Nanobody design against cathepsin X from Rhabditida

The starting design was a 117-residue nanobody (VHH) that sat across two stretches of the target, cathepsin X, using all three CDRs and part of its framework.

Target sequence: MNCRRLGKRFSPCGIAATKAFTTYAGGIYNEKTNDDIDHIISVHGWGVDPESSVPYWIGRNSWGTPWGENGWFRIVTSEYKNSSSKYNLKIEEDCVWADPIV

Starting nanobody: DVQLVESGGGVVQPGGSLRLSCVASGYSIIYLIMGWYRQAPGKEREKVAHINLLGVAYYADSAKGRFTISRDESKNTVYLQMNSLRPEDTAAYYCRALSYDYNILYWGQGTLVTVSS

Backbone model:
């Protein structure tokens, strides 16, 4: 299951919350790591940077508004360097796409 | 609160098999990302395998082809079947759970696996 196909407002996803990510202050993040998923965030959407053509996820973290982009972050998708999950903290590996059951 | 209890460790000869069990209590494993980690003496803890919320398994390179992670939702239990064991697999094996609802990481106390002739 992957987060890239969001038909909803947001999706809870696991990430590898590395030491480097704890100091993220903005921009479209990438980090090559083998660390395992240990933290849950929510993916709210995606975009493509118009200058670099880099596709990215838009996420909300739980570390407060001083962190990141006012508590938000942008992070490369698995298409970055054709790398699967090597550069995006494994954000696409463990997501929940739960539709409401009517 | 989630509690994890591992069992099934022991001493086995090279080429042998062991099955580790991790019984979770306090929460259903269908809402937990469950995994197995190990730590050999003098080394850092490393991932062996995990199973996601949909039951899809992921393995470290050292485990592929020899180890199988699985779960039994009715027993709230995650297993690690370890085959073709080698002396390099000697370690303390730890069960880990990541709770989606609470965003909390839980560890078991560990079970010791010794592979020696």
């Amino acid at each position: 299951m992957n987060c890239r196909r969001l038909g909803k407002r947001f999706s809870p996803c696991g990430i590898a919350a590395t030491k480097a990510f704890t100091t993220y202050a903005g921009g479209i993040y990438n980090e090559k790591t083998n660390d395992d998923i240990d933290h849950i965030i929510s993916v709210h959407g995606w975009g493509v940077d118009p200058e670099s053509s880099v596709p990215y996820w838009i996420g909300r973290n739980s570390w407060g508004t001083p962190w990141g982009e006012n508590g938000w972050f942008r992070i490369v998708t698995s298409e970055y360097k054709n790398s699967s999950s090597k550069y995006n903290l494994k954000i696409e590996e463990d997501c929940v796409w739960a539709d409401p059951i009517v | 609160d989630v509690q994890l209890v591992e069992s099934g460790g022991g001493v086995v000869q090279p080429g042998g098999s062991l099955r580790l069990s991790c019984v979770a209590s306090g929460y259903s494993i269908i809402y937990l990302i469950m995994g197995w980690y190990r730590q050999a003496p003098g080394k850092e803890r490393e991932k062996v395998a995990h199973i996601n919320l949909l039951g899809v398994a992921y393995y470290a390179d050292s485990a592929k082809g020899r180890f199988t992670i699985s779960r039994d939702e009715s027993k709230n239990t995650v297993y690690l079947q370890m085959n073709s064991l080698r002396p390099e697999d000697t370690a303390a094996y730890y069960c880990r759970a990541l709770s989606y609802d609470y965003n909390i990481l839980y560890w078991g106390q560990g079970t010791l696996v010794t592979v020696s002739s």

Residues were numbered sequentially along each chain, not by an antibody scheme. All structures and effects on binding were a model's predictions, plausible perhaps, but never measured.

The nanobody's Tyr37, Lys47 and Arg96 gathered around target Asp36. From CDR3, Leu98, Tyr100 and Asn103 surrounded target Ile40, with Tyr100 also reaching Pro12 and Val96. Binder Ile33 in CDR1 and His50 and Asn52 in CDR2 met target Asp94, while Leu53 touched Val96 and Tyr58 touched Glu93. Each candidate was made from the best design so far, called the baseline, and compared with it.

Candidate 1. Following I33F/N52Y/L53V/Y100F, the complex showed severely impaired predicted binding and had no reliable pose. Binder Ile33 and Asn52 had lain against target Asp94, where aromatic rings may have been too bulky. Valine shortened the side chain facing target Val96, and Phe100 lacked the hydroxyl of Tyr100, which had hydrogen-bonded to the Asp94 backbone. No single mutation could be blamed.

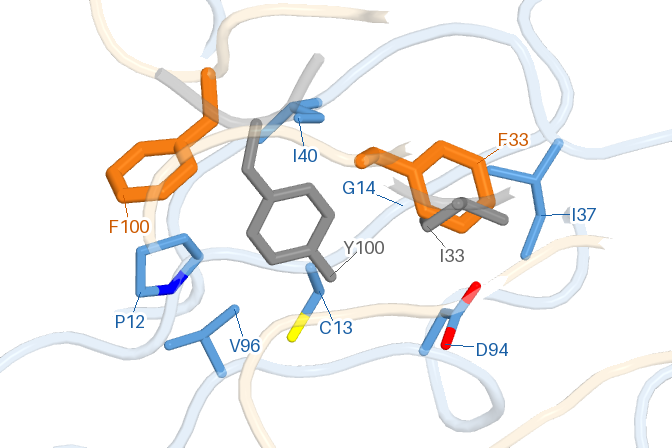
Y100F and I33F near target Pro12, Ile37, Ile40, Asp94 and Val96, with old side chains gray, new ones orange and target residues blue. Throughout, dashed lines are the polar contacts of just the one model drawn; the text follows the consensus of the predictions, so the two can differ.

Candidate 2. Per the model, L98I/S99K probably impaired recognition of the target badly. Leu98 in CDR3 had rested against target Ile37, Asp38 and Ile40, while Ser99 only grazed Ile40. The model could no longer place the binder with confidence. Isoleucine's earlier branch point, or a long charged lysine beside a hydrophobic residue, may have spoiled the fit.

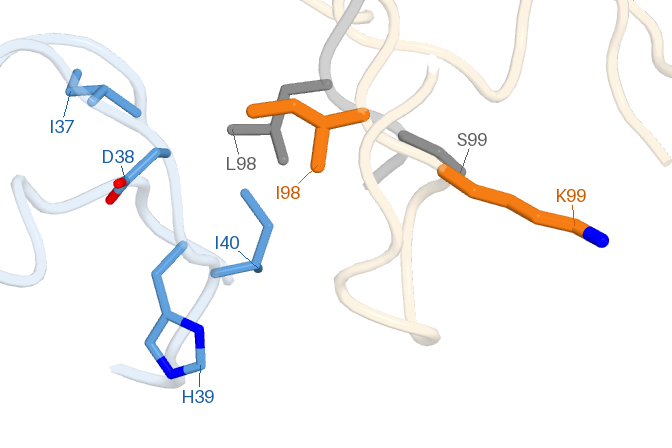
L98I and S99K beside target Ile37, Asp38, His39 and Ile40.

Candidate 3. Incorporating H50G/N52T/Y58A/N103V was predicted to reduce affinity sharply. In CDR2, the mutations removed the His50 hydrogen bond to target Asp94 and trimmed the side chains touching Asp94 and Glu93. In CDR3, valine lacked the amide of Asn103, which had bonded to target His39 and the Ile40 backbone. Weakening both sides of the interface plausibly explained why no dependable pose emerged.

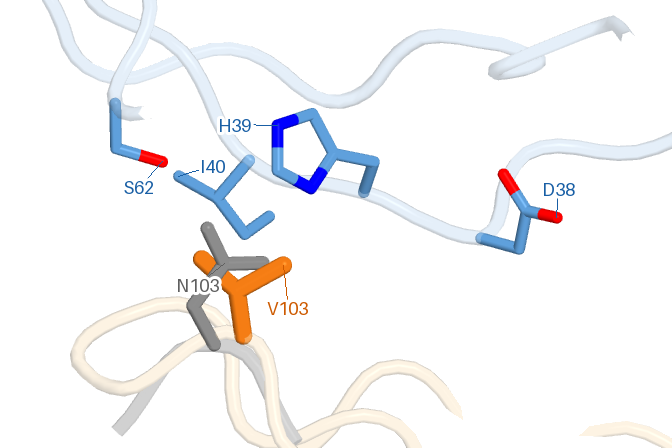
N103V, laid onto the baseline pose, near target Asp38, His39, Ile40 and Ser62.

Candidate 4. Against the baseline, L105S greatly lowered predicted affinity and left the pose uncertain. Leu105 in CDR3 had only brushed target Asp38, too little contact to explain the result. Its hydrophobic bulk may have helped support the loop.

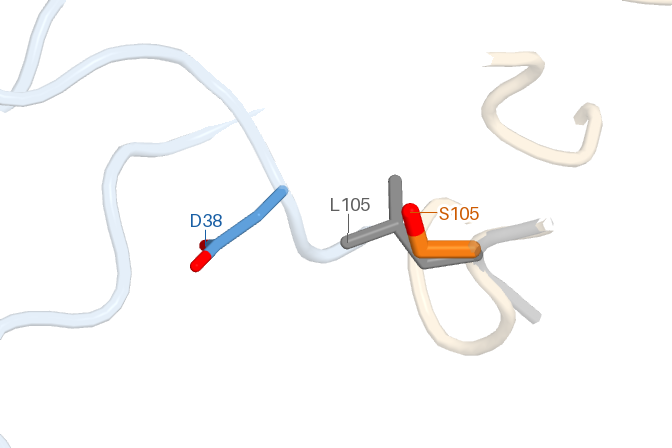
L105S, laid onto the baseline pose, near target Asp38.

Candidate 5. Following Y31F/L53M/Y58R/Y100L, the complex showed greatly improved predicted binding, and this design became the baseline. Tyr58 had simply leaned on target Glu93. Arg58 kept that contact, hydrogen-bonded to the Glu93 backbone and formed a salt bridge with Asp94, a good chemical match for this acidic patch. Leu100 retained the hydrophobic contacts with target Ile40 and Val96 but gave up Pro12 and the bond to the Asp94 backbone. Met53 took over the contact with Val96, and CDR1 position 31 stayed clear of the target.

Elsewhere, binder His50 gained contact with target Ile37, binder Ile33 left Asp94, and binder Lys47 no longer sat near the like charge of target Lys90. Arg58 was the most suggestive change, but this candidate could not apportion the credit.

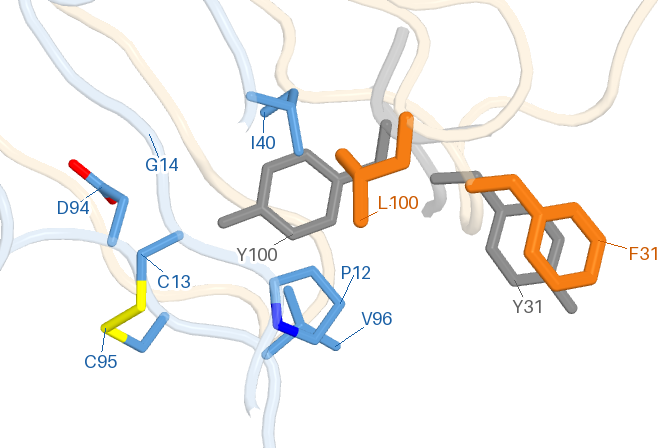
Y100L and Y31F with target Pro12, Ile40, Asp94 and Val96.

Candidate 6. Per the model, R58Y/L100D probably impaired recognition severely, and no trustworthy pose remained. Tyrosine could not form the salt bridge of Arg58 with target Asp94. Aspartate put a negative charge where Leu100 had nestled against target Ile40 and Val96, a costly place to bury one. Either change could have been responsible.

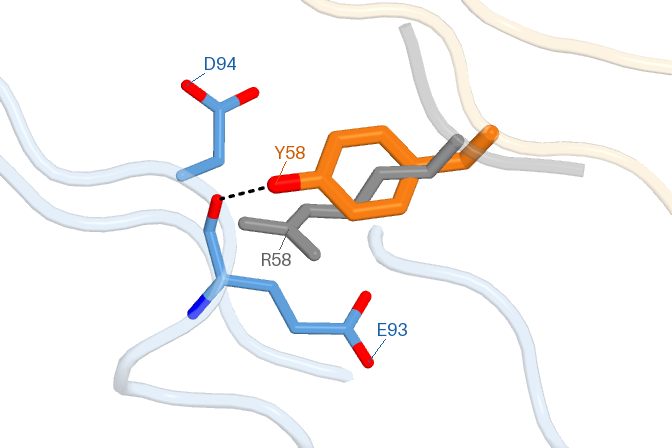
R58Y beside target Glu93 and Asp94.

Candidate 7. Incorporating R96L/L98W/S99I/L100V was expected to reduce affinity steeply. Binder Arg96 had formed a salt bridge with target Asp36 and a hydrogen bond to the Ile37 backbone, neither of which a leucine side chain could make. The other mutations reshaped the CDR3 surface around target Ile40, enlarging positions 98 and 99 and shortening 100. The binder found no settled position, perhaps through both lost pairing and poor fit.

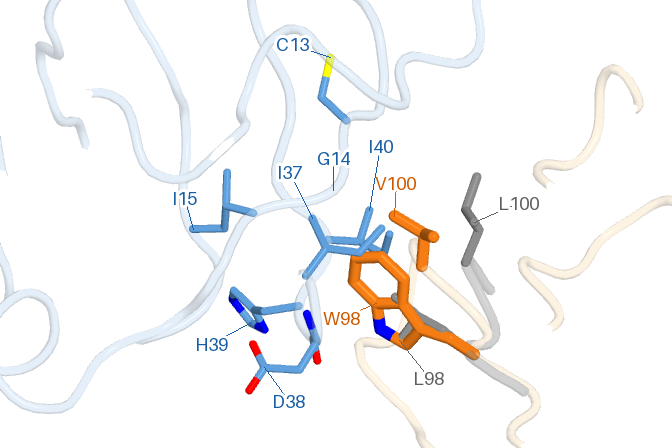
L98W and L100V, laid onto the baseline pose, near target Gly14, Ile37, Asp38, His39 and Ile40.

Candidate 8. Relative to the baseline, R58K/N103V lowered computed affinity by a wide margin, with no convincing pose. Lysine kept the positive charge but lacked the broad guanidinium group with which Arg58 could engage target Glu93 and Asp94 together. Valine again removed the Asn103 amide facing target His39 and Ile40. Because the two came together, it remained unclear whether lysine alone would serve.

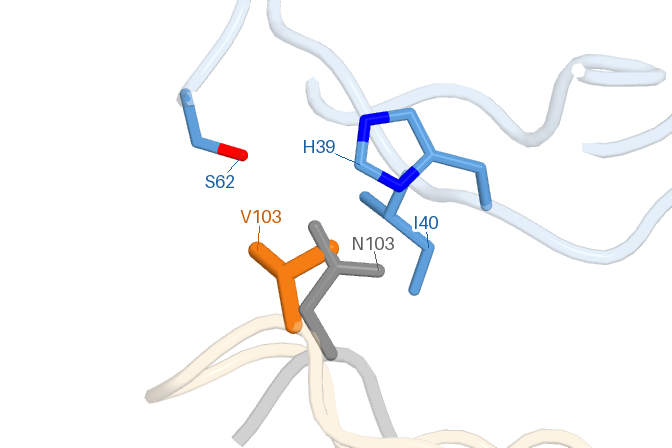
N103V near target His39, Ile40 and Ser62.

Candidate 9. Following L54G/R58E/R96Y/N103Q, predicted binding was heavily impaired and the pose was unresolved. Glu58 brought a negative charge to target Glu93 and Asp94, probably repelling them, and Tyr96 gave up the charge paired with target Asp36. Gln103 lengthened the side chain bonded to His39 and Ile40, while Gly54 removed a faint contact with target Cys95.

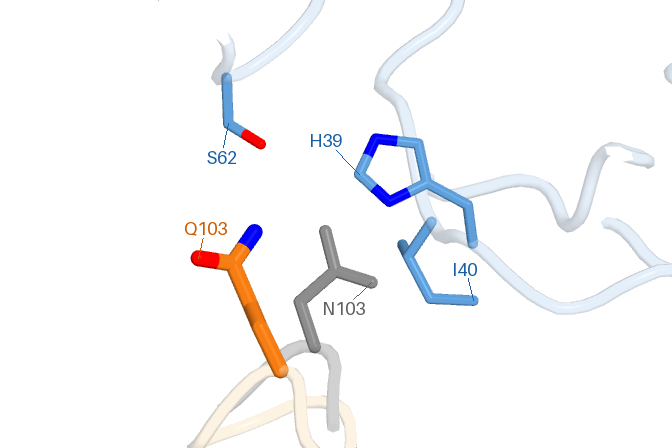
N103Q, laid onto the baseline pose, near target His39, Ile40 and Ser62.

Candidate 10. Per the model, L105V probably impaired recognition, though without a collapse. Val105 still touched target Asp38, as Leu105 did in this baseline. Binder Leu98 gained contact with target Ile37 while His50 lost it. These shifts did not clearly explain the decline, but together with L105S it suggested a preference for leucine's hydrophobic bulk.

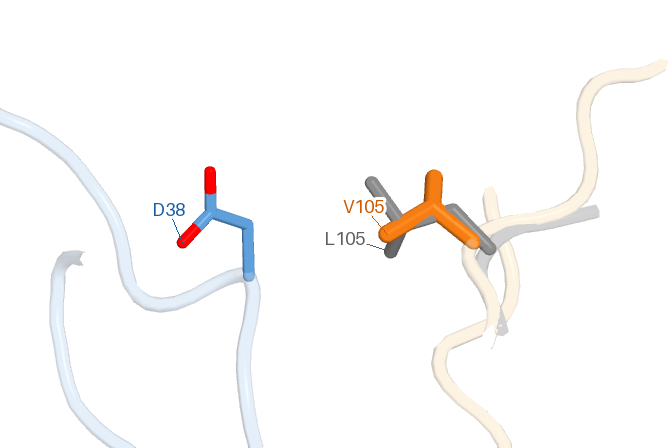
L105V beside target Asp38.

Candidate 11. Incorporating H50T was predicted to reduce affinity. His50 in CDR2 had touched target Ile37 and hydrogen-bonded to Asp94, whereas Thr50 made no lasting contact. Binder Ile33 shifted from Ile37 to Asp94. Threonine could donate a hydrogen bond too, but was apparently too short to reach.

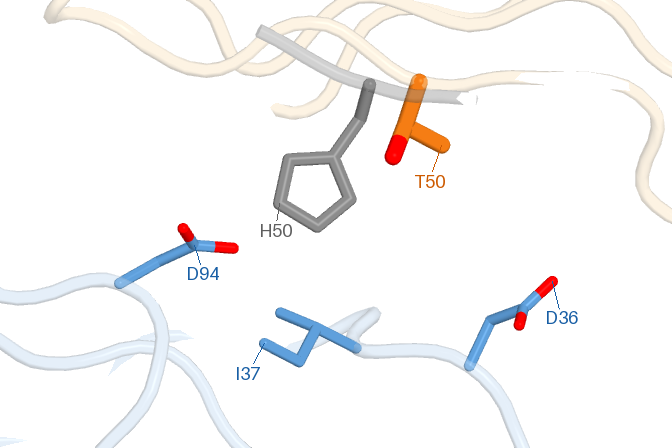
H50T near target Asp36, Ile37 and Asp94.

Candidate 12. Compared with the baseline, R58Y alone drastically lowered predicted affinity and left no credible pose. This isolated position 58 and suggested that the interface relied on arginine's bonds to the target Glu93 backbone and the Asp94 carboxylate. The starting design had docked with tyrosine here, so the other mutations from candidate 5 seemed to depend on the arginine.

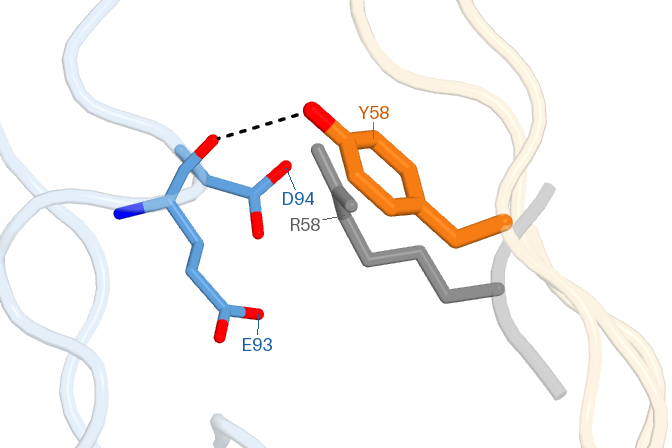
R58Y with target Glu93 and Asp94.

Candidate 13. Following H50F/R96N/L98F/L100V, the modelled complex showed much poorer binding and no well-defined arrangement. Phe50 could not reproduce histidine's hydrogen bond to target Asp94, and Asn96 had neither the charge nor the reach of arginine toward Asp36. Both leucines flanking target Ile40 also changed shape, so the cause could not be narrowed down.

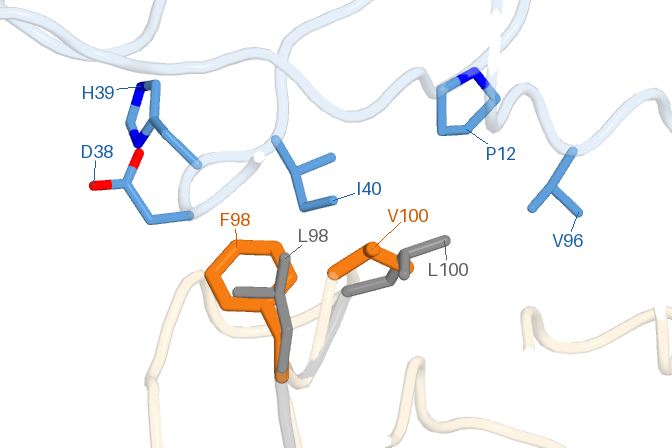
L100V and L98F, laid onto the baseline pose, near target Pro12, Asp38, His39, Ile40 and Val96.

Candidate 14. Per the model, N103Q probably impaired recognition profoundly, and the binder could not be reliably positioned. Asn103 had hydrogen-bonded to target His39 and the Ile40 backbone. Glutamine offered the same amide one methylene farther out, so the site appeared to need exact length as well as polarity. Backbone partners have little freedom to move to meet a longer side chain.

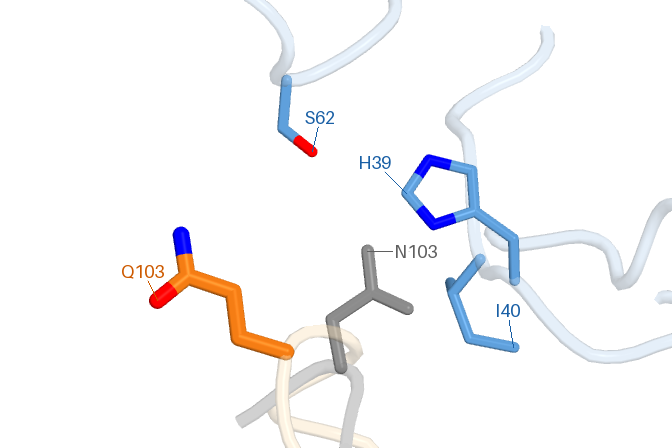
N103Q, laid onto the baseline pose, beside target His39, Ile40 and Ser62.

Candidate 15. Incorporating A57L/I104R was predicted to boost affinity, and both mutations were carried into the new baseline. Neither position 57 in CDR2 nor 104 in CDR3 held a steady contact with the target, before or after, so contacts did not explain the gain. Loop support or added positive charge near an acidic surface might have contributed.

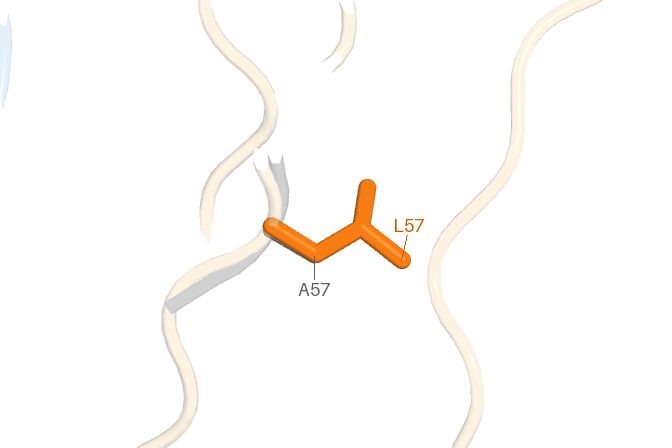
A57L, with no target residue close enough to be drawn.

Candidate 16. Set against that baseline, I29S raised predicted affinity and was kept. Neither residue at this CDR1 position touched the target consistently. However, binder Leu32 now met target Ile40, Ile33 regained Asp94 and Leu98 reached His39, while His50 lost Ile37 and Leu105 lost Asp38. The smaller, polar serine may have let CDR1 settle closer to the target.

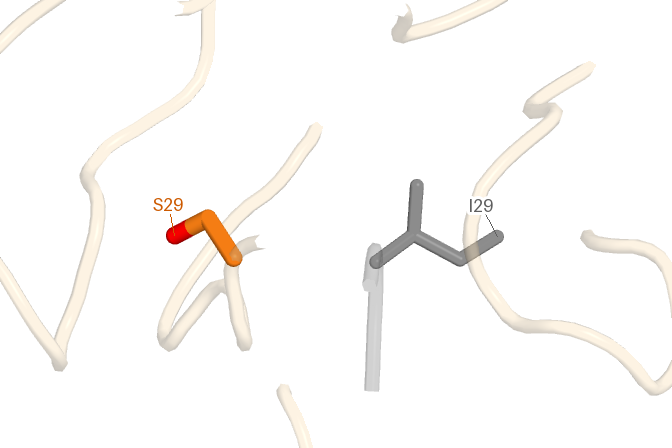
I29S, with the old binder laid onto the new pose and no target residue close enough to be drawn.

Candidate 17. Following I33S/H50N/N52D/L98Y, predicted binding fell sharply and no firm pose survived. Binder His50 and Asn52 had both hydrogen-bonded to target Asp94. Asn50 was shorter, and Asp52 set a carboxylate against a carboxylate, which was probably unfavorable. Ser33 removed bulk beside target Ile37 and Asp94, while Tyr98 may have crowded Asp38, His39 and Ile40.

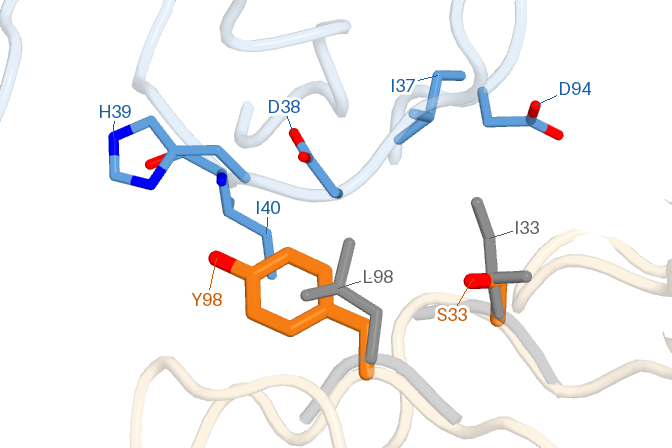
L98Y and I33S, laid onto the baseline pose, near target Ile37, Asp38, His39, Ile40 and Asp94.

Candidate 18. Per the model, R58L/R96T/L98P/L100W probably damaged recognition severely, leaving the pose in doubt. The binder lost the arginine bonded to target Glu93 and Asp94 and the one bonded to the Ile37 backbone. Pro98 may have distorted CDR3, and Trp100 was far larger than the leucine that had fitted against target Pro12 and Ile40.

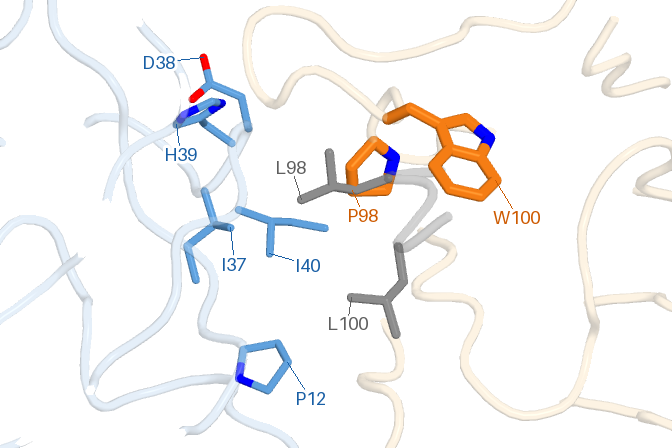
L100W and L98P, laid onto the baseline pose, near target Pro12, Ile37, Asp38, His39 and Ile40.

Candidate 19. Incorporating L32F/I33T/L98Y/L100V was expected to cut affinity greatly, and the model found no secure placement. Binder Leu32, Leu98 and Leu100 had all pressed against target Ile40, and exchanging them for aromatic rings and a shorter valine probably broke that fit. Thr33 also made the contact with target Ile37 and Asp94 smaller and more polar. The individual effects could not be separated.

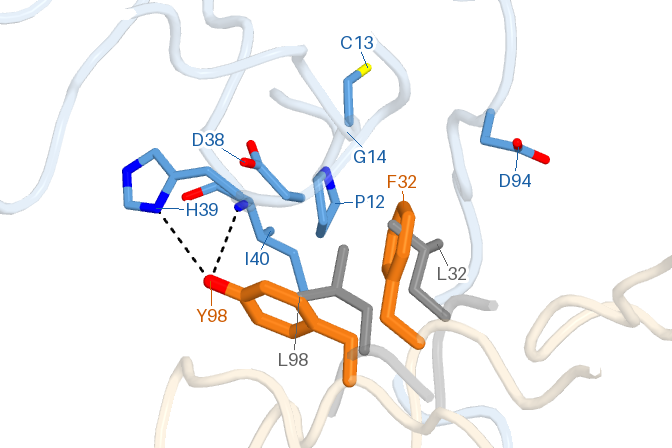
L32F and L98Y near target Pro12, Asp38, His39, Ile40 and Asp94.

The best design overall was candidate 16, which carried I29S/Y31F/L53M/A57L/Y58R/Y100L/I104R. Its predicted binding was far better than that of the starting design, and its interface was modelled with confidence.

Final nanobody: DVQLVESGGGVVQPGGSLRLSCVASGYSSIFLIMGWYRQAPGKEREKVAHINMLGVLRYADSAKGRFTISRDESKNTVYLQMNSLRPEDTAAYYCRALSLDYNRLYWGQGTLVTVSS

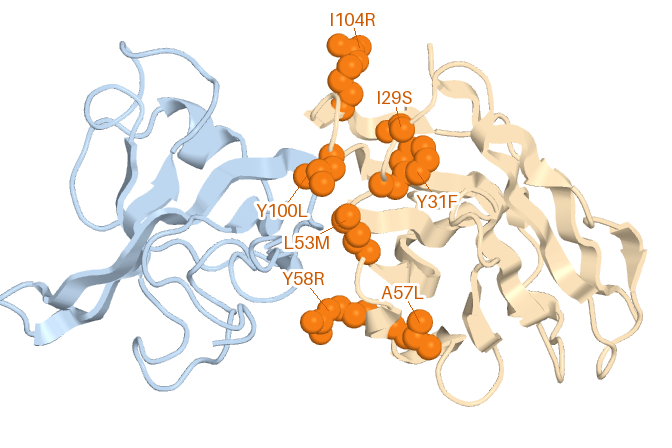
The final complex, with the target pale blue, the binder pale orange and the side chains that differ from the start as orange spheres.

The predictions favored a binder that engaged the target's acidic patch and its hydrophobic surface together. At target Glu93 and Asp94, they favored arginine at binder position 58, with His50 and Asn52 as hydrogen-bond partners. Around target Ile40, they favored leucines at 32, 98 and 100, and an asparagine at 103 to meet the backbone. Binder Tyr37 and Lys47 covered target Asp36, Arg96 bonded to the Ile37 backbone, and Ile33 lay against Ile37 and Asp94. Binder Met53 and Leu54 supplied hydrophobic contact with target Val96, and Leu54 also with Trp97.

Single mutations gave the clearest evidence, favoring Arg58, His50, Asn103 and Leu105 over the alternatives tried, and serine over isoleucine at 29. The predictions also disfavored acidic side chains facing Glu93 and Asp94, loss of Arg96, and added charge or aromatic bulk around Ile40, although those changes were only seen in combination.